Changing a minibinder one residue at a time against UPF0301 protein CMQ41_11175

A glycine, with no side chain to cover its backbone, lay on a strand in the binding site of the target, the bacterial UPF0301 protein CMQ41_11175. Around it were a tryptophan, a glutamate and loops bearing prolines and aromatic rings. The binder was a small protein of 86 residues. All the structures and outcomes described here were predicted by a model, and none was tested by experiment.

Target sequence: MADSSLENYLENQFLIAMPQLADSYFSNTVTYLWKHNKQGALGIVINKPLQANVFDILDELDIVCDADEDEFQKQHVLAGGPVEPDKGFIIHDAENRWESSISVTSNITICTSKSILKDIASRSGPSNYLIALGCAGWEAGQLEREISENAWLTAPASSELIFSKDHASKVNKAAALLGIDMQQISPQTGHS

Starting binder sequence: MSYKVYTNIGFDEEENPILYVDIKGDVFKFKFKNEEDMRKVRDLFYSTPITEEVVEALKNGKISELPPELAKAIEEEGEFISYLGR

Modelled complex:
Amino acid sequence: MADSSLENYLENQFLIAMPQLADSYFSNTVTYLWKHNKQGALGIVINKPLQANVFDILDELDIVCDADEDEFQKQHVLAGGPVEPDKGFIIHDAENRWESSISVTSNITICTSKSILKDIASRSGPSNYLIALGCAGWEAGQLEREISENAWLTAPASSELIFSKDHASKVNKAAALLGIDMQQISPQTGHS
Amino acid sequence: MSYKVYTNIGFDEEENPILYVDIKGDVFKFKFKNEEDMRKVRDLFYSTPITEEVVEALKNGKISELPPELAKAIEEEGEFISYLGR
Repeated sequence: MADSSLENYLENQFLIAMPQLADSYFSNTVTYLWKHNKQGALGIVINKPLQANVFDILDELDIVCDADEDEFQKQHVLAGGPVEPDKGFIIHDAENRWESSISVTSNITICTSKSILKDIASRSGPSNYLIALGCAGWEAGQLEREISENAWLTAPASSELIFSKDHASKVNKAAALLGIDMQQISPQTGHS
Repeated sequence: MSYKVYTNIGFDEEENPILYVDIKGDVFKFKFKNEEDMRKVRDLFYSTPITEEVVEALKNGKISELPPELAKAIEEEGEFISYLGR
């Protein structure tokens, strides 16, 4: 096989934090990687809920909800990563029609425009979405090195896991696609 | 004795590089004028023993109390902005 260099970038994959990261920001996280090329990588943590909910974000931005607010109060905003922790990133499944958006796949788009929030509030937005504050960012070569040092497992992304509101199960479900039980992985496994 | 250091990077609205230094889940934010200076400070964080005393100095914004090489590089090349606690 080729040496440890990655020949394919990992866009549209999950990064599952290994025990080596147990004392980091990324402990027990799954990160959706939406950009990865020679210049670096960008991701959003999808399983780290904040106390704030979607209604709190809409209210802070003075966006009026047209309908039953209960739906928005039940959906937590996520801590998407340590980078730009005040910036909103919306992952969703609708056809891309908002500015400041990147379609990663036909079913997964990243949007940073406030205009999508107005459509969400009026129930004319995407059927499935997550709102995250902050993101993760790696410079050129950094993520590849971290993977070679066993800091991350990679798994195929799925819309089901991204949009699931059962955040607590996401690590185990992503790892299960690889046949891995994260609870049996020792910090010493695969290191020395 | 010393803690592991992890980093993430970003850019502000003016495209200034921002280094996010993660120590035990506390994330410290530093701004630089260019990527070369950011990498110099990042590399020093990786090579400098990061003790509990260093973490406490960072939490209190006391950059001059950091190990001398690291303190000098941050003071000359960058700017400590804030931290996000665990």

Each change was made on the best design so far and compared with it. Trial 1 changed the binder's asparagine 8 to leucine. On the first strand, Asn8 had rested against the target's Phe26, Pro82 and Gly137 and made a hydrogen bond to that glycine's backbone. The variant came out far behind in the prediction. The model could not place it reliably, perhaps because leucine, though similar in size, has no polar group to offer the backbone.

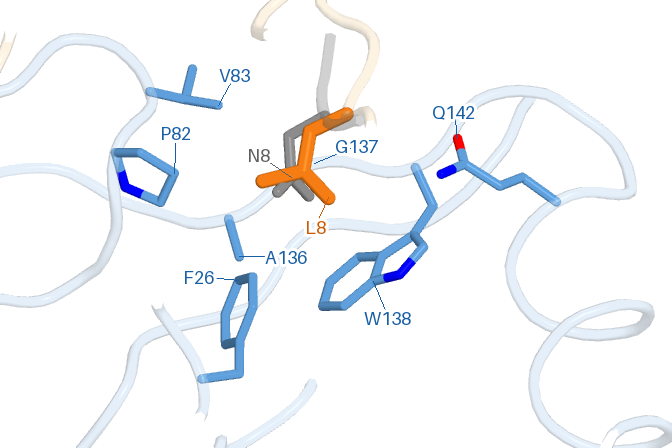
Binder asparagine 8 (gray) to leucine (orange), with target residues in blue, including Phe26, Pro82 and Gly137. The close-ups each come from a single predicted structure, whose polar contacts are dashed; the text counts only contacts that most of the models share.

Trial 2 changed asparagine 8 to histidine, again replacing the amide that bonded to target Gly137. It scored far below the starting design. Histidine kept that bond and touched target Phe26, Pro82 and Trp138, while binder Glu35 and Arg39 no longer lay as closely against target Glu139. A hydrogen bond alone was evidently not enough, and the ring may have fitted poorly.

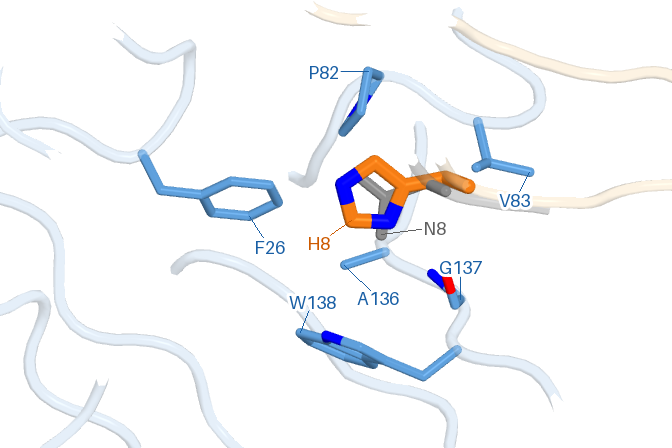
Binder asparagine 8 to histidine, among target Phe26, Pro82, Gly137 and Trp138.

In trial 3 the change was glycine 25 to leucine, in a binder loop where Gly25 had shared a backbone hydrogen bond with target Asp23. By the model, this design was far less likely to bind. Leucine preserved the bond and pressed against target Asp23 and Ser24, but neighboring binder Lys24 lost its own backbone bond to Asp23. The loop may have needed glycine's freedom to bend.

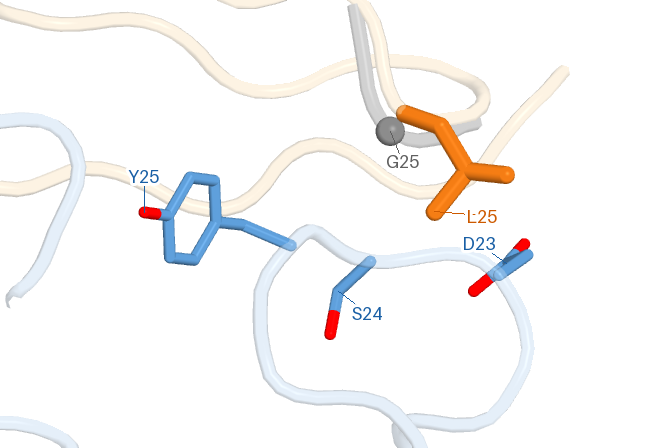
Binder glycine 25 to leucine, beside target Asp23, Ser24 and Tyr25.

Trial 4 changed asparagine 8 to tyrosine, at the spot bounded by target Phe26, Pro82 and Gly137. The result was inferior by the score. Tyrosine still met Phe26 and Pro82 but made no bond to Gly137. Binder Thr7 and Ile9 also lost their backbone bonds to target Gln142 and Gly137, and Ile9 left Trp138. The large ring probably pushed the strand away, although bulk could not explain why leucine and histidine had cost more.

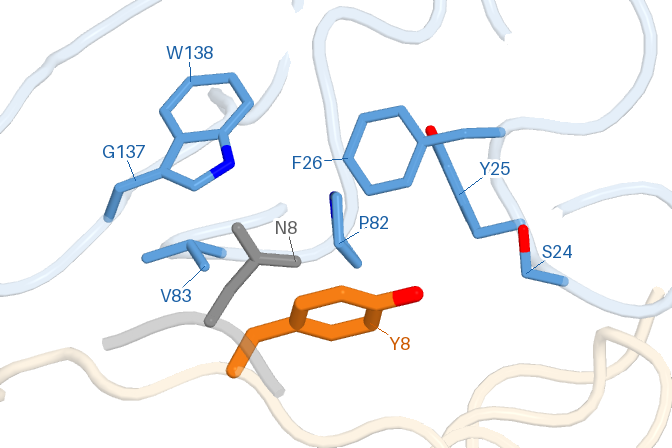
Binder asparagine 8 to tyrosine, with target Phe26, Pro82, Gly137 and Trp138.

Trial 5 changed leucine 84 to tyrosine on the binder's fourth strand, where Leu84 had made no lasting contact with the target. This variant came out ahead in the prediction and became the best design so far. Tyr84 lay against target Pro82 and Pro85 and hydrogen-bonded to the backbone of Pro82, while binder Tyr6 gained contact with target Asp23. Aromatic rings sit well against prolines, and tyrosine's longer reach and hydroxyl probably let it use both the surface and the backbone of this loop.

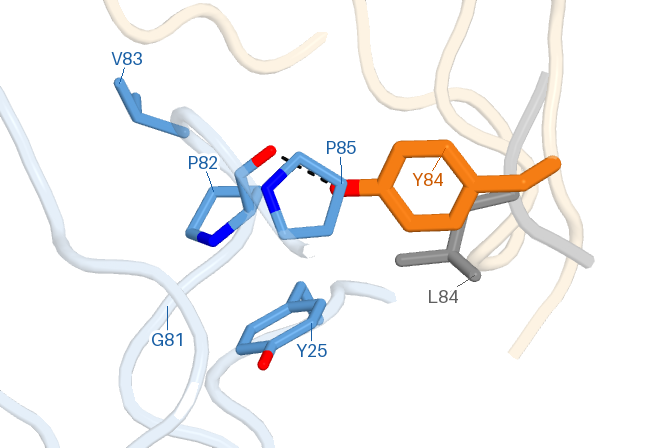
Binder leucine 84 to tyrosine, near target Gly81, Pro82, Val83 and Pro85.

With Tyr84 carried forward, trial 6 changed isoleucine 9 to serine. On the first strand, Ile9 had paired its backbone with target Gly137 and laid its side chain against Trp138 and Glu139. The design scored below the best so far. Serine retained only the backbone bond, and elsewhere binder Met38 reached target Glu139 while Tyr6 lost its packing against Asp23. The small polar side chain probably left bare a surface that isoleucine had covered.

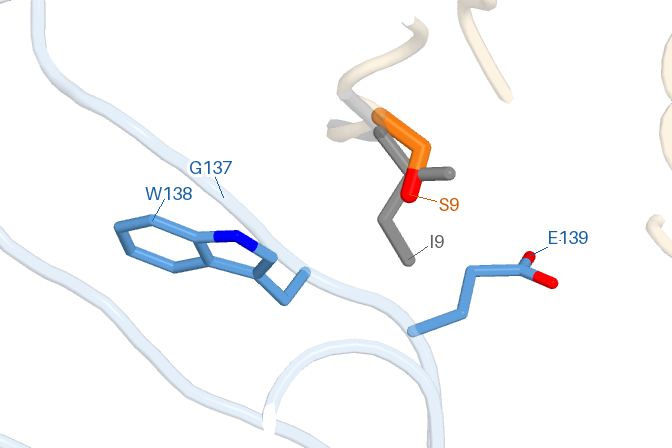
Binder isoleucine 9 to serine, alongside target Gly137, Trp138 and Glu139.

Trial 7 changed tyrosine 20 to lysine on the second strand. Tyr20 had leaned on target Pro82 and Val83 and hydrogen-bonded to the backbone of Glu84. The prediction put the variant far behind. No dependable binding arrangement emerged, so its contacts could not be read. A flexible, charged chain was presumably a poor substitute for a flat ring on this nonpolar patch.

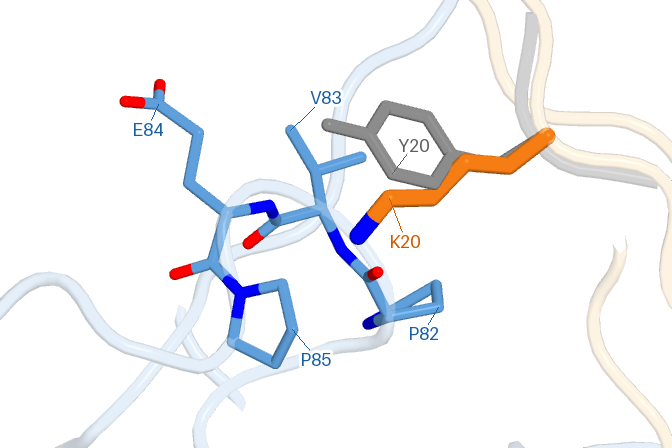
Binder tyrosine 20 to lysine, overlaid on the earlier design's pose, with target Pro82, Val83, Glu84 and Pro85.

Trial 8 changed lysine 4 to arginine, at a binder loop position that had only grazed target Gln20 and Asp23. The two designs scored about level, and Lys4 stayed. Arginine merely brushed Gln20, so exchanging one positive side chain for another at the rim probably altered little.

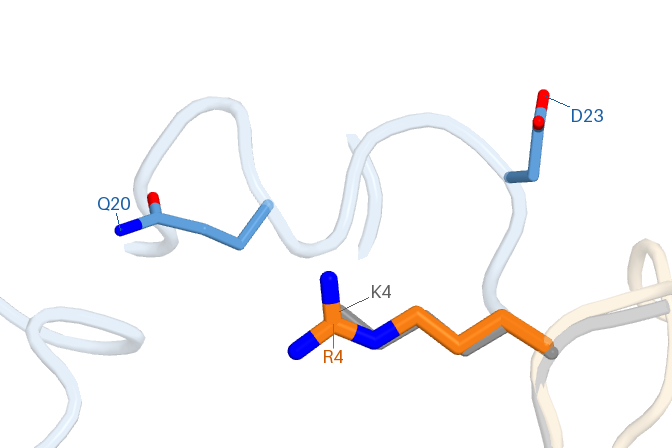
Binder lysine 4 to arginine, near target Gln20 and Asp23.

In trial 9 the change was aspartate 22 to glutamine. From the second strand, Asp22 had contacted target Ser24 and Tyr25 and hydrogen-bonded to the backbone of Tyr25. The variant was far inferior by the score, and its position on the target was left uncertain. A short carboxylate is well suited to accepting a bond from a backbone NH, and the longer, neutral glutamine may have been unable to reproduce that fit.

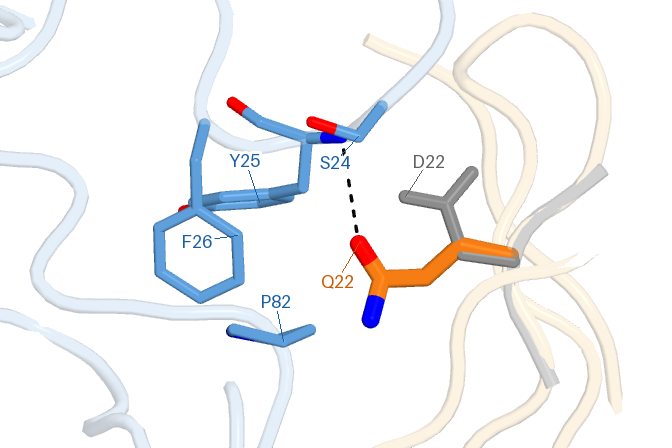
Binder aspartate 22 to glutamine, with target Ser24, Tyr25, Phe26 and Pro82.

Trial 10 changed arginine 42 to lysine on the binder's first helix. Arg42 had formed a salt bridge with target Glu139 while lying near the like charge of target Arg145. The model found the variant about as likely to bind, and Arg42 was retained. Lysine made the same salt bridge, which suggested that either positive group could serve.

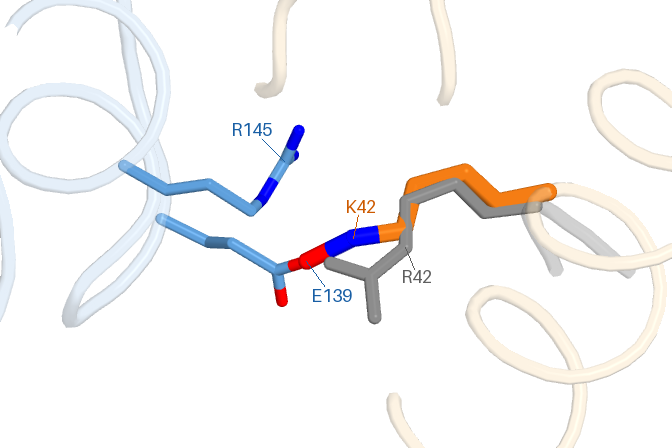
Binder arginine 42 to lysine, with target Glu139 and Arg145.

Further along that helix, trial 11 changed tyrosine 46 to glutamine. Tyr46 had made only glancing contact with target Gln142. This design came out behind in the prediction. Glutamine found no consistent partner, and binder Arg39 stopped packing against target Glu139. The faint direct contact hardly explained the result, though the ring may have helped to position the helix.

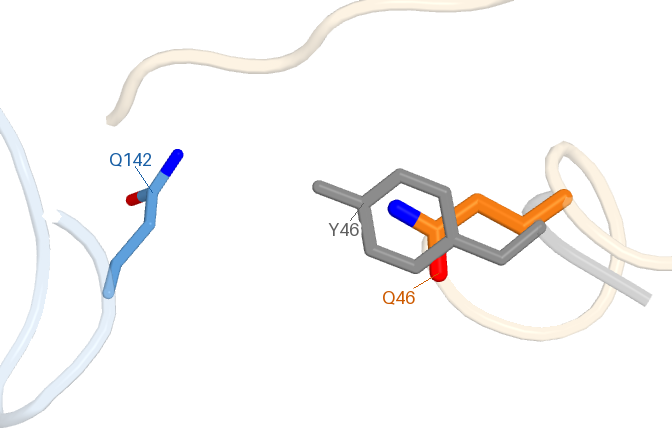
Binder tyrosine 46 to glutamine, near target Gln142.

Trial 12 changed tyrosine 6 to threonine on the first strand. Tyr6 had touched target Leu21, Asp23 and Ser24, with hydrogen bonds to Asp23 and the backbone of Gln20. The score was essentially unchanged, and Tyr6 stayed. Threonine only skimmed Leu21 and Ser24. The contacts did not explain why so much could be given up at no clear cost, a reminder that a well-connected residue need not be essential.

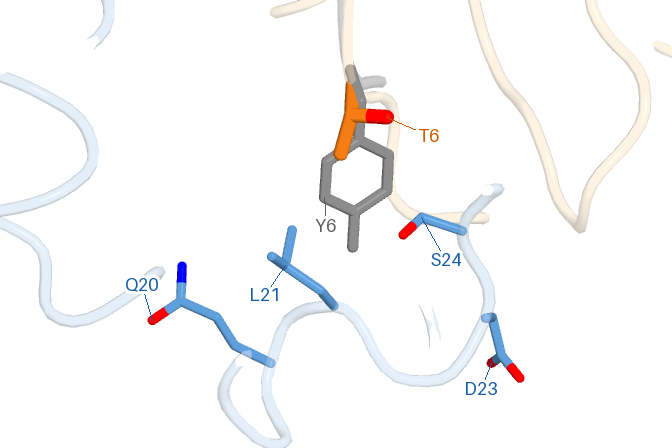
Binder tyrosine 6 to threonine, beside target Gln20, Leu21, Asp23 and Ser24.

Trial 13 changed asparagine 8 to histidine again, now with Tyr84 present. Asn8 had still been touching target Phe26 and Pro82 and bonding to Gly137. The variant scored far below the best design so far. Histidine once more kept the bond and reached target Trp138, but binder Tyr6 and Arg39 lost their packing against Asp23 and Glu139, respectively. Taken together, the changes here suggested that the site needed both the compact shape and the polarity of asparagine.

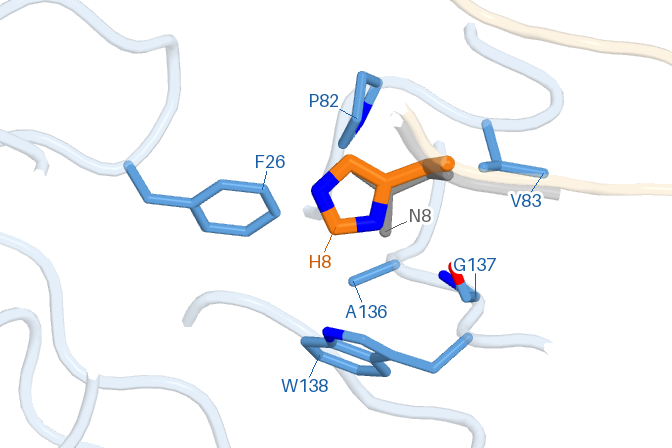
Binder asparagine 8 to histidine, with target Phe26, Pro82, Gly137 and Trp138.

Trial 14 changed glutamate 35 to leucine on the first helix, where Glu35 had held its negative charge close to target Glu139. By the model, the variant was more likely to bind, and it became the best design so far. Leu35 scarcely reached Glu139, so the gain probably came from removing a repulsion more than from adding contact. Leucine's preference for helices may also have helped.

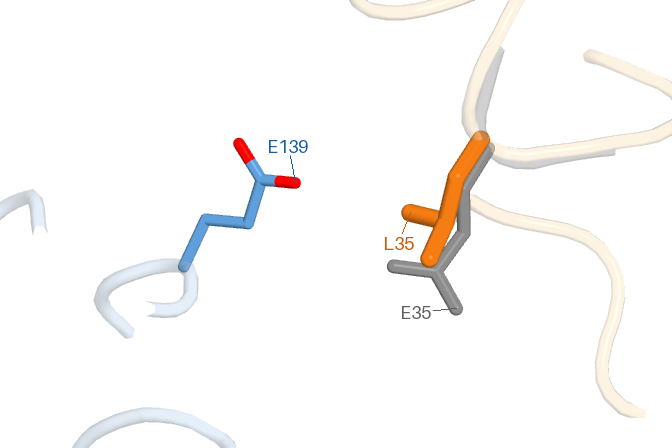
Binder glutamate 35 to leucine, near target Glu139.

On the design carrying Leu35 and Tyr84, trial 15 changed tyrosine 20 to histidine. Tyr20 had continued to cover target Pro82 and Val83 and to bond to the backbone of Glu84. The variant was inferior by the score and was not kept. Histidine touched only Val83. Its smaller ring seemed to preserve part of tyrosine's role, where lysine had given no reliable placement, but probably lacked the reach for the rest.

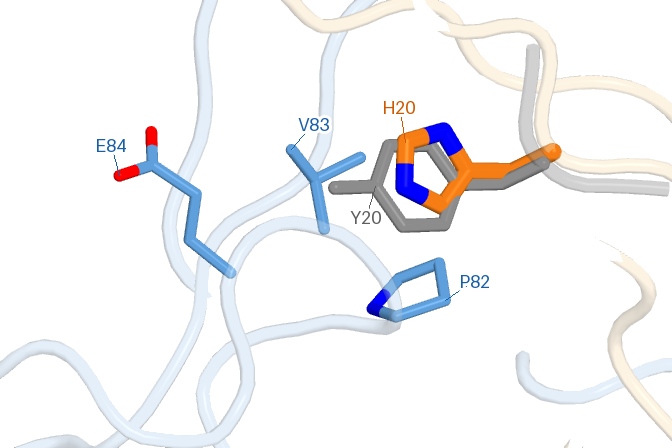
Binder tyrosine 20 to histidine, with target Pro82, Val83 and Glu84.

The best design overall was the one from trial 14, which combined two changes, leucine 84 to tyrosine and glutamate 35 to leucine. It came out far ahead of the starting design in the prediction, and the model was confident of its interface.

Final binder sequence: MSYKVYTNIGFDEEENPILYVDIKGDVFKFKFKNLEDMRKVRDLFYSTPITEEVVEALKNGKISELPPELAKAIEEEGEFISYYGR

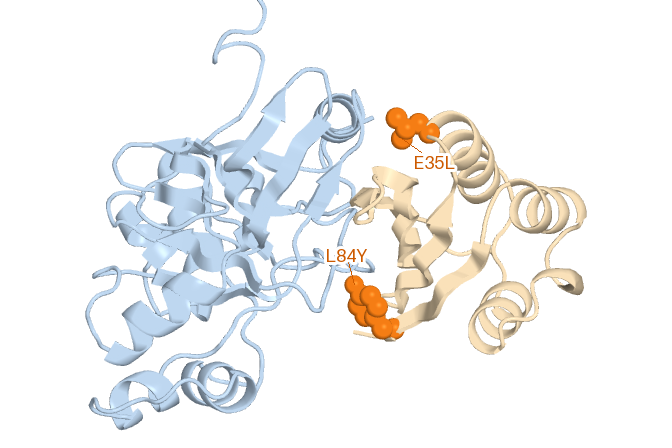
The whole final complex, with the target in pale blue, the binder in pale orange and the changed side chains, Leu35 and Tyr84, as orange spheres.

The predictions favored a binder whose first strand lay against the target's Gly137, with a compact, polar asparagine at position 8 and a nonpolar side chain such as isoleucine at position 9 to cover target Trp138. They favored tyrosines at binder positions 20 and 84, each giving ring contact and a hydrogen bond to the backbone of the target loop around Pro82, and a short aspartate at position 22 for the backbone of target Tyr25. Near target Glu139, the favored design had salt bridges from binder positions 39 and 42, with arginine or lysine serving at 42, and an uncharged residue at 35.

Binder positions 4 and 6 each tolerated the one substitute tried. The predictions argued against leucine or a ring at position 8, serine at 9, lysine or histidine at 20, glutamine at 22 or 46, leucine in place of the loop glycine at 25, and a negative charge facing the target's Glu139.